Design review of a minibinder against a DUF1694 protein

The target is a DUF1694 domain-containing protein from an unclassified Desulfosporosinus.

Target sequence: MTTDRANEIGTLSPKSRLEQALSLGGRVPELKKEERMLYLGELRERVIRKLSKKQVANPSIFPEIKEALKDKRTIKMLINGDLSYKFTDKYIKLAKEVGKPFTIIHNSELKGDTGLAVISDQAIDITNIDI

Starting binder sequence: SHYEFKNGPEPKTRIYLISEDGEPLVPVTSQAKSKEEEDRLTKALHDIFVALIEAKKAAVAAAQ

In silico complex, binder last:
């Protein structure tokens, strides 16, 4: 019998929630969730550059995004699925041109104003990710 | 809910419809012969994907 049956009785304490997280076999969906929801599911430390939703809607491409896509540390570009495709199409084409994959994130828990993020496979902690 | 629409990097674009709620999603391999055709296909597939998300949301709401 698992130890988790007791949790249906009352309010989970901080300790009980930690025990549940540890029992998930090394994947902890609650770790840094607030931060990940600000950056389209990624840790802030992995963001090379981001645009706000308003910036993505600008008809002109911000050239800093092309430079970020060309960075050899870049593994992918994330796009906020709340944005109309008419605004994101130009960045999707740009990622294809440079040869980097893209992902459009449709997640109802996203927060903040991030419309697009260029993501590294490393913890790079770039100071100025905004444009 | 969380859904992702993404492509693979090489040699041809592969479109993956991914649902956090479970399967299924089946990769769609692009047979596009030009960048213009691939771009049209990408948008068309994304439109279908959004429609599937909306249908899923409606089904969940009806079951509430």
């Amino acid at each position: 019998m698992t130890t988790d049956r007791a949790n249906e009785i009352g309010t989970l304490s901080p300790k009980s929630r930690l025990e549940q997280a540890l029992s998930l076999g090394g994947r902890v969906p609650e770790l840094k969730k607030e931060e990940r929801m600000l950056y389209l599911g990624e840790l802030r430390e992995r963001v090379i550059r981001k645009l706000s939703k308003k910036q993505v809607a600008n008809p002109s491409i911000f050239p800093e995004i092309k430079e970020a896509l060309k960075d050899k540390r870049t593994i992918k570009m994330l796009i906020n699925g709340d944005l109309s495709y008419k605004f994101t199409d130009k960045y999707i084409k740009l990622a294809k041109e440079v040869g980097k994959p893209f992902t459009i994130i449709h997640n109802s828990e996203l927060k903040g104003d991030t419309g697009l993020a260029v993501i590294s496979d490393q913890a790079i902690d770039i100071t100025n990710i905004d444009i | 809910s969380h859904y992702e629409f993404k492509n693979g990097p090489e040699p041809k674009t592969r479109i993956y419809l991914i649902s956090e709620d479970g399967e299924p999603l089946v990769p769609v391999t692009s047979q596009a012969k030009s960048k213009e055709e691939e771009d049209r296909l990408t948008k068309a597939l994304h439109d279908i994907f959004v429609a599937l998300i909306e249908a899923k949301k409606a089904a969940v709401a009806a079951a509430q």

Every structure and outcome here is a computed prediction, with no laboratory measurement behind it.

The first variant changes binder threonine 29 to valine, at a loop position with no steady target contact. Predicted binding is much lower, and no reliable pose emerges. The contacts do not explain this, though the lost hydroxyl may support the binder's own fold.

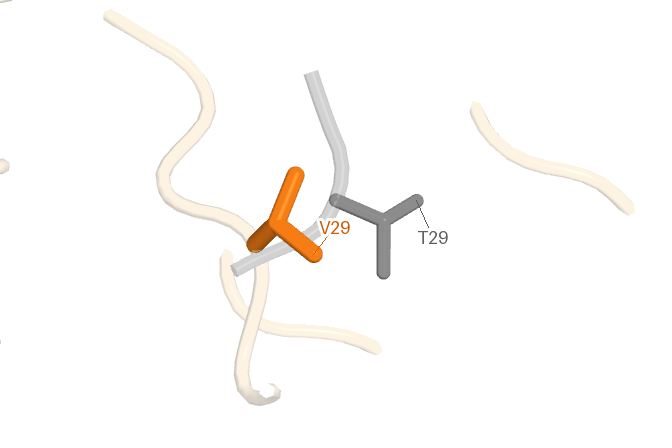
Threonine 29 to valine, with the old side chain gray and the new one orange; target residues, blue elsewhere, are too distant to appear. Here and below, any dashes link polar atoms that lie close in one sampled model; the discussion ignores those that don't recur across predictions.

The next variant changes serine 1 to threonine, histidine 46 to leucine and phenylalanine 49 to tyrosine. Ser1 hydrogen-bonds to target Ser108, His46 packs against target Tyr85 and Ile104 and hydrogen-bonds to His106, and Phe49 also touches that histidine. Predicted affinity falls sharply, and placement becomes uncertain. Leucine cannot make the side-chain hydrogen bond, but any of the three could be responsible.

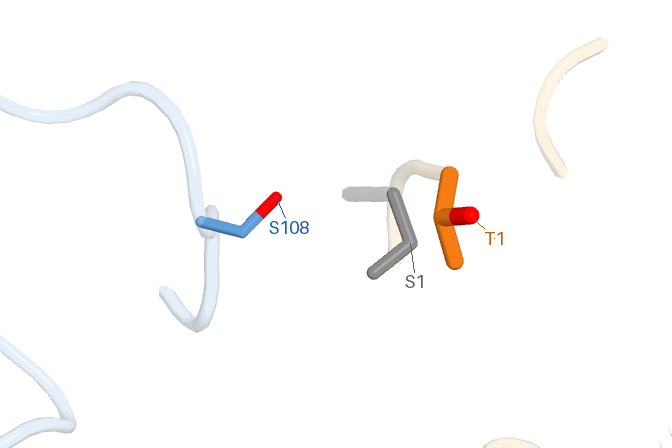
Serine 1 to threonine, beside target Ser108.

Asparagine 7 to glycine removes a strand side chain that contacts target Pro101 and Phe102. In this model, the binder appears better at binding, and the variant becomes the parent. Gly7 keeps the backbone hydrogen bond to Phe102, while binder Pro9 gains packing against target Gly99, Lys100 and Pro101. Removing asparagine may let the strand settle against this loop.

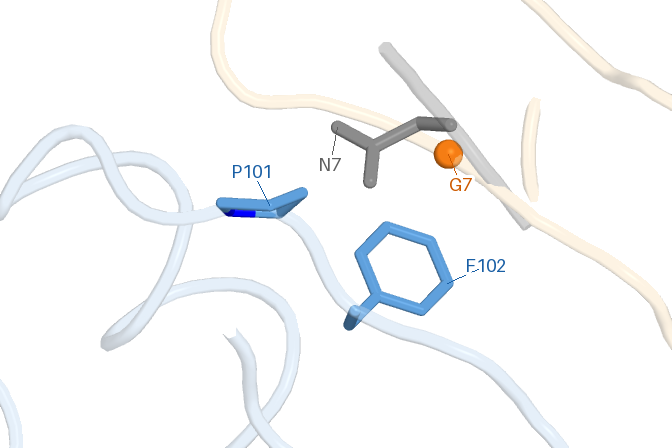
Asparagine 7 to glycine, with target Pro101 and Phe102.

Proline 9 to phenylalanine comes with glutamate 38 to arginine and phenylalanine 49 to methionine. Pro9 lies against that target loop, Glu38 forms a salt bridge with target Lys96, and Phe49 touches target His106. The target is expected to find this a far looser partner, with no dependable pose. Arginine could repel Lys96, although its effect is not isolated.

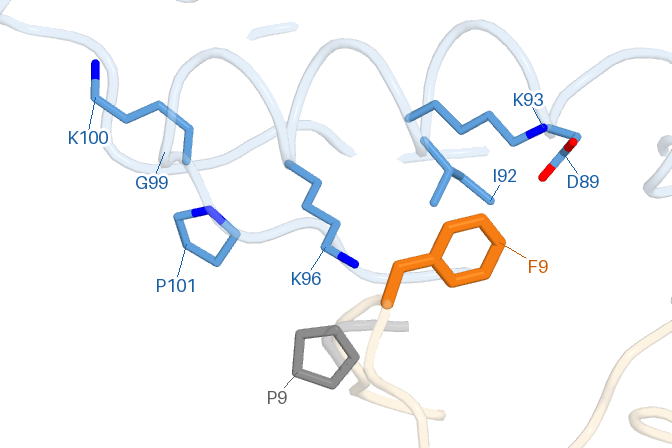
Proline 9 to phenylalanine, near target Lys96, Gly99, Lys100 and Pro101.

Proline 9 to phenylalanine is now combined with lysine 12 to asparagine and leucine 17 to threonine. Only Pro9 has steady target contacts, at Gly99 through Pro101. Predicted binding is higher, and all three mutations enter the parent. Phe9 packs against target Lys96 and Phe102, while Asn12 and Thr17 make no steady contact. Binder Tyr3 gains packing on target His106, and Ser1 loses its bonds to target Ser108. The new ring plausibly helps by covering nonpolar surface, but credit belongs to the group. Phe9 alone therefore seems unlikely to explain the previous loss.

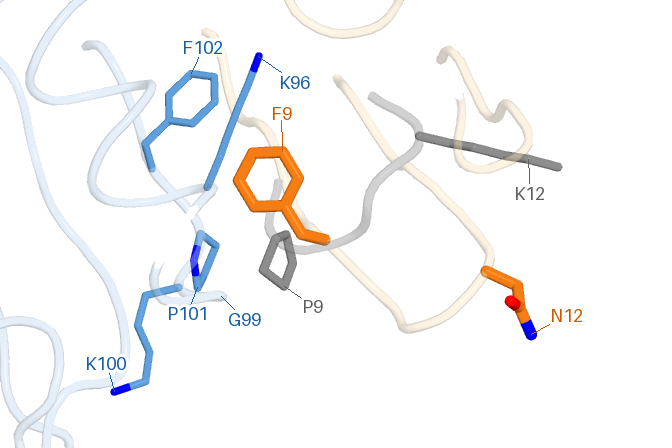
Proline 9 to phenylalanine and lysine 12 to asparagine, with target Lys96, Phe102 and the loop between them.

Another variant changes phenylalanine 9 to tyrosine, phenylalanine 49 to tyrosine and isoleucine 53 to serine. In the parent, these touch target Lys96 and Phe102, Ile104, and His106, respectively. Modelled affinity drops steeply, leaving no trustworthy pose. Each mutation adds a hydroxyl at a packing site, where burial may be costly.

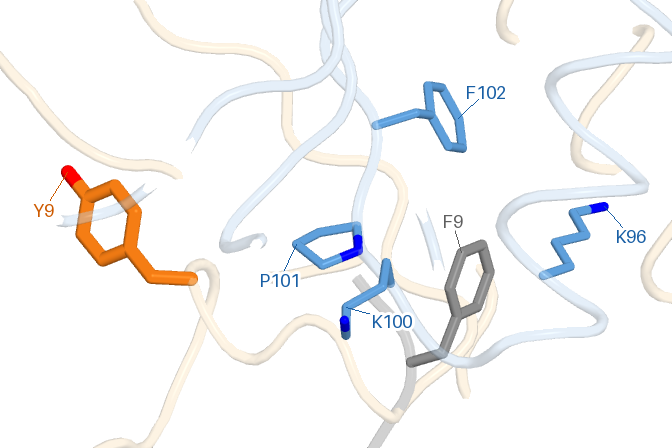
Phenylalanine 9 to tyrosine, beside target Lys96 and Phe102.

Tyrosine 3 to proline is joined by glutamate 4 to alanine and glutamate 38 to leucine. Tyr3 packs and pairs backbones with target His106, Glu4 rests on target Thr103, and Glu38 only grazes target Lys96. The model suggests a much worse binder and cannot place it reliably. Proline lacks a backbone amide hydrogen and could disrupt strand pairing, though the other mutations may contribute.

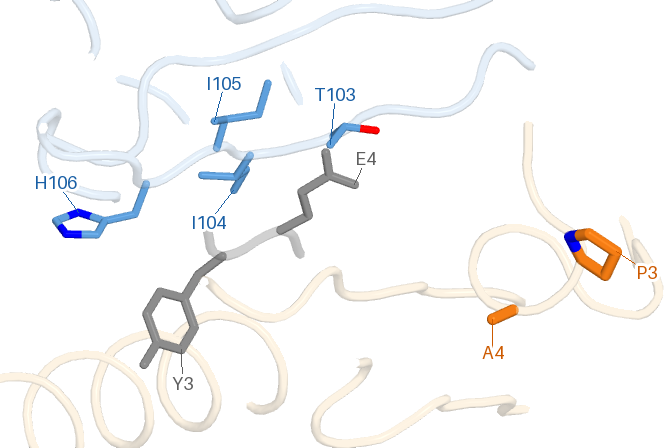
Tyrosine 3 to proline and glutamate 4 to alanine, along target Thr103 through His106.

Histidine 2 to leucine accompanies tyrosine 16 to phenylalanine and phenylalanine 49 to isoleucine. His2 hydrogen-bonds to target Asn107, Tyr16 brushes target Lys96 and Phe102, and Phe49 packs against target Ile104. The predicted result is a far looser partner. Leu2 touches Asn107 without the hydrogen bond, Phe16 and Ile49 have no steady contacts, and Tyr3 loses its packing. Binder His46 gains contacts with target Ile104 and His106, apparently too little to compensate.

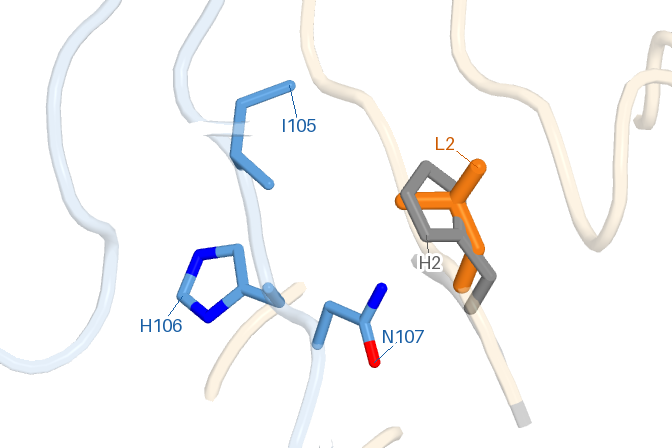
Histidine 2 to leucine, with target Ile105, His106 and Asn107.

Serine 1 to leucine, phenylalanine 5 to glutamate and lysine 57 to glutamine come together. Ser1 and Lys57 only skim the target near His106, whereas Phe5 packs against target Phe102 and Ile104 and pairs backbones with the latter. Computed binding is far lower, without a settled pose. A charge on that hydrophobic patch is the likeliest, though unproven, cause.

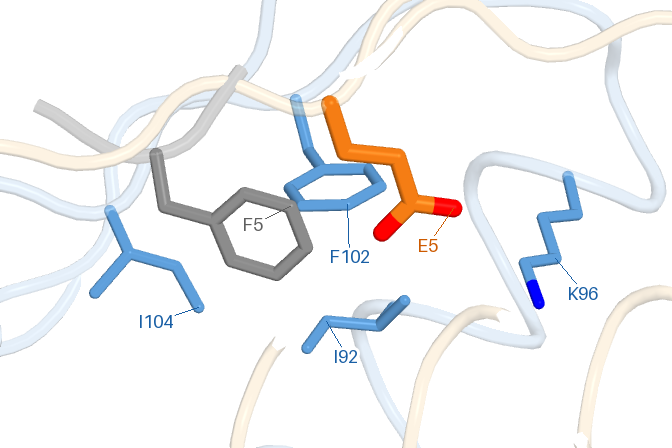
Phenylalanine 5 to glutamate, facing target Ile92, Lys96, Phe102 and Ile104.

The following variant changes phenylalanine 5 to methionine, phenylalanine 9 to arginine and aspartate 39 to glutamate. Both rings touch target Phe102, while Asp39 packs against target Lys93 and forms a salt bridge with Lys96. Predicted affinity falls greatly, and the pose is uncertain. Losing two rings and adding positive charge near Lys96 could each matter.

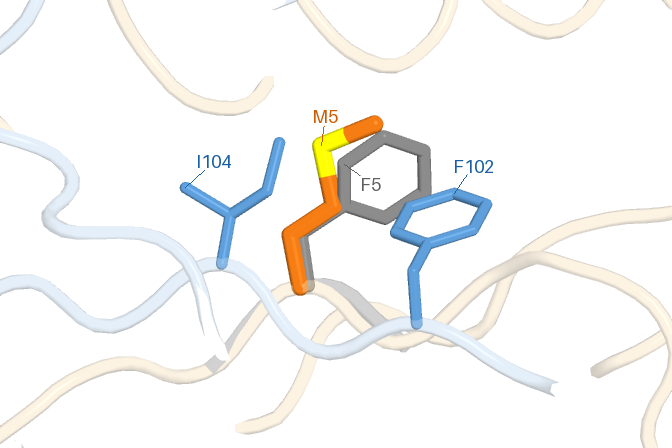
Phenylalanine 5 to methionine, with target Phe102 and Ile104.

Glutamate 4 to methionine alone replaces the strand residue resting on target Thr103. In this model, the binder appears much worse at binding and has no reliable placement. Methionine has similar reach, so the lost carboxylate may matter.

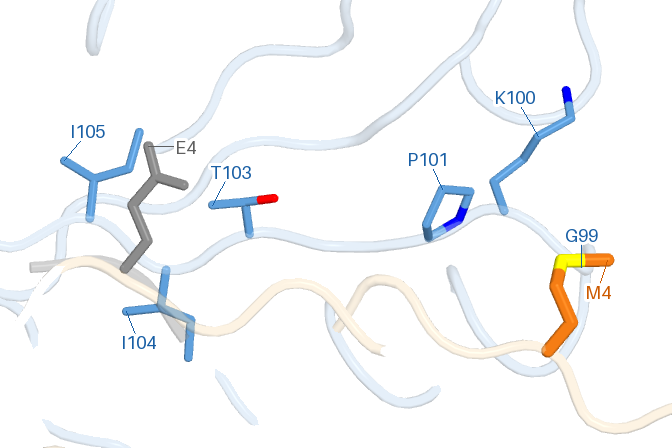
Glutamate 4 to methionine, near target Thr103, Ile104 and Ile105.

Glutamate 4 to isoleucine puts a branched, nonpolar side chain at the same Thr103 contact. The target is predicted to find it a much looser partner. The pose shifts, and Ile4 only grazes target Thr103 and Ile104. Isoleucine's usual preference for strands seems insufficient here.

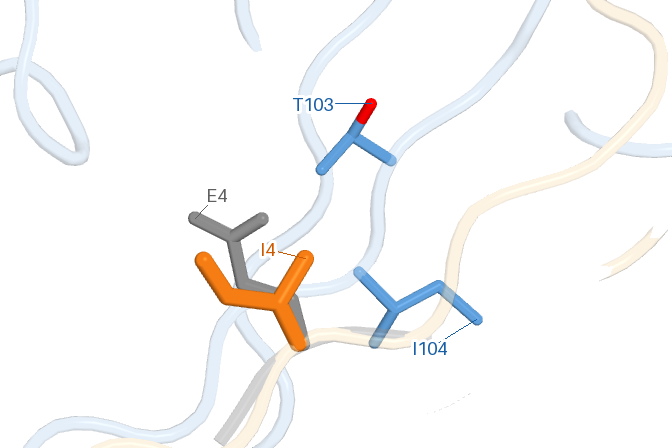
Glutamate 4 to isoleucine, beside target Thr103 and Ile104.

Glutamate 4 to arginine reverses the charge beside target Thr103. Modelled binding is far lower. Arg4 still packs against Thr103, so that contact does not explain the loss; charge may.

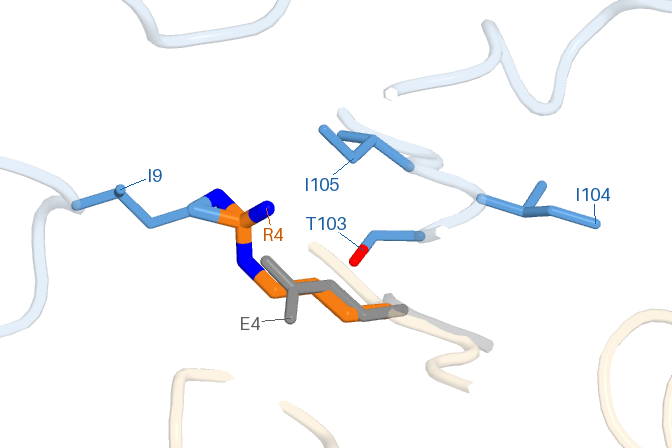
Glutamate 4 to arginine, with target Ile9, Thr103, Ile104 and Ile105.

Isoleucine 53 to histidine alters a helix residue packed against target His106. Expected affinity falls sharply. His53 keeps the contact and binder Phe49 joins it, but Tyr3 loses its packing there. The polar ring may suit this spot less well than a compact hydrophobic group.

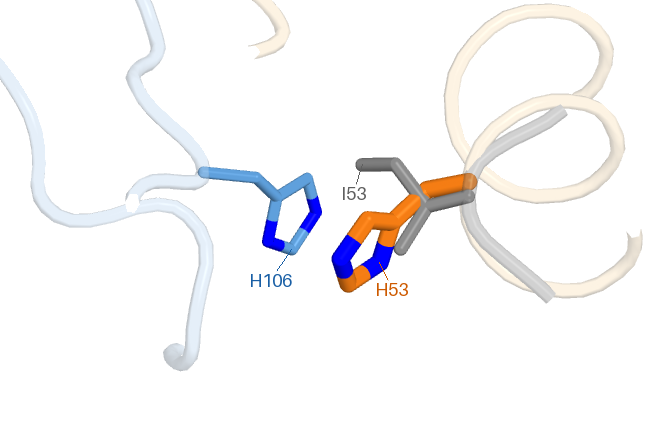
Isoleucine 53 to histidine, against target His106.

Glutamate 4 to aspartate shortens the side chain on target Thr103 while keeping its charge. The model indicates a much worse binder, with no dependable pose. Together, the position 4 variants suggest that this parent needs both glutamate's reach and its charge, although no salt bridge is seen.

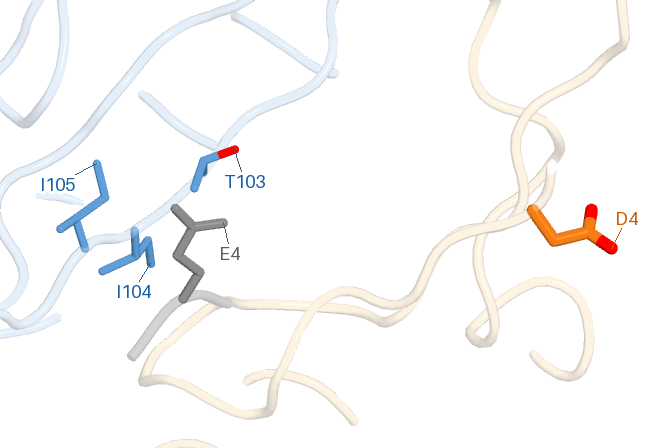
Glutamate 4 to aspartate, near target Thr103, Ile104 and Ile105.

Glycine 7 to leucine adds a side chain where the parent has only a backbone bond to target Phe102. The target is predicted to find this a far tighter partner, and the mutation is kept. The binder strand slides by two residues. Leu7 now packs and pairs backbones with target Ile104, while binder Phe9, Phe5 and Tyr3 pair with target Phe102, His106 and Ser108. Binder His2 moves to target Glu109, and Glu4 leaves target Thr103 to hydrogen-bond with Asn107. Leucine probably favors this longer pairing by stiffening the strand and covering Ile104.

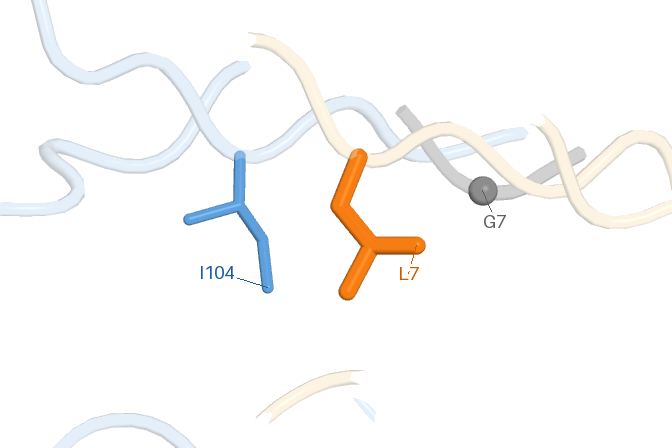
Glycine 7 to leucine, with target Ile104.

This variant is the best overall, with a confidently modelled interface and far better predicted binding than the start. It carries Leu7, Phe9, Asn12 and Thr17.

Final binder sequence: SHYEFKLGFEPNTRIYTISEDGEPLVPVTSQAKSKEEEDRLTKALHDIFVALIEAKKAAVAAAQ

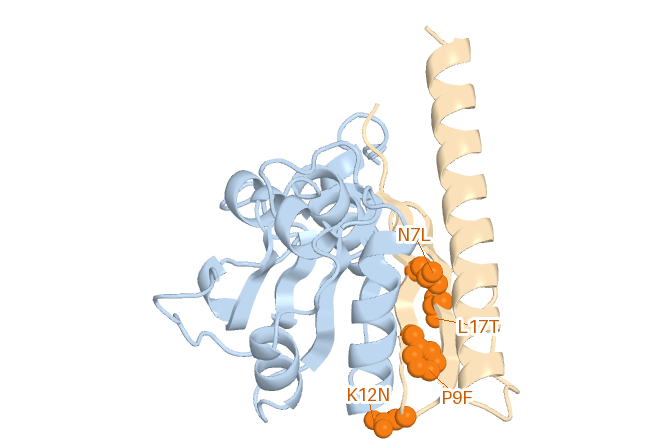
The final complex, with the target pale blue, the binder pale orange and the side chains changed from the start as orange spheres.

The predictions favor a binder strand paired along target Phe102 through Ser108, with aromatics at binder positions 3, 5 and 9, leucine at 7, and Pro11 against the target's Gly99 to Pro101 loop. Polar His2 and Glu4 supply hydrogen bonds to target Glu109 and Asn107. On the binder helix, acidic Asp39 and polar Thr42 meet target Lys96, Lys43 and His46 cover target Tyr85, and hydrophobic Phe49 and Ile53 cover target Ile104 and His106.

The predictions discourage replacing Glu4, Thr29 or Ile53 with the residues tried. Evidence from combined mutations also argues, less firmly, against proline within the paired segment, polar groups at hydrophobic contacts and positive charge near target Lys96. These warnings all predate the strand's shift, so those concerning strand positions need retesting in the final alignment.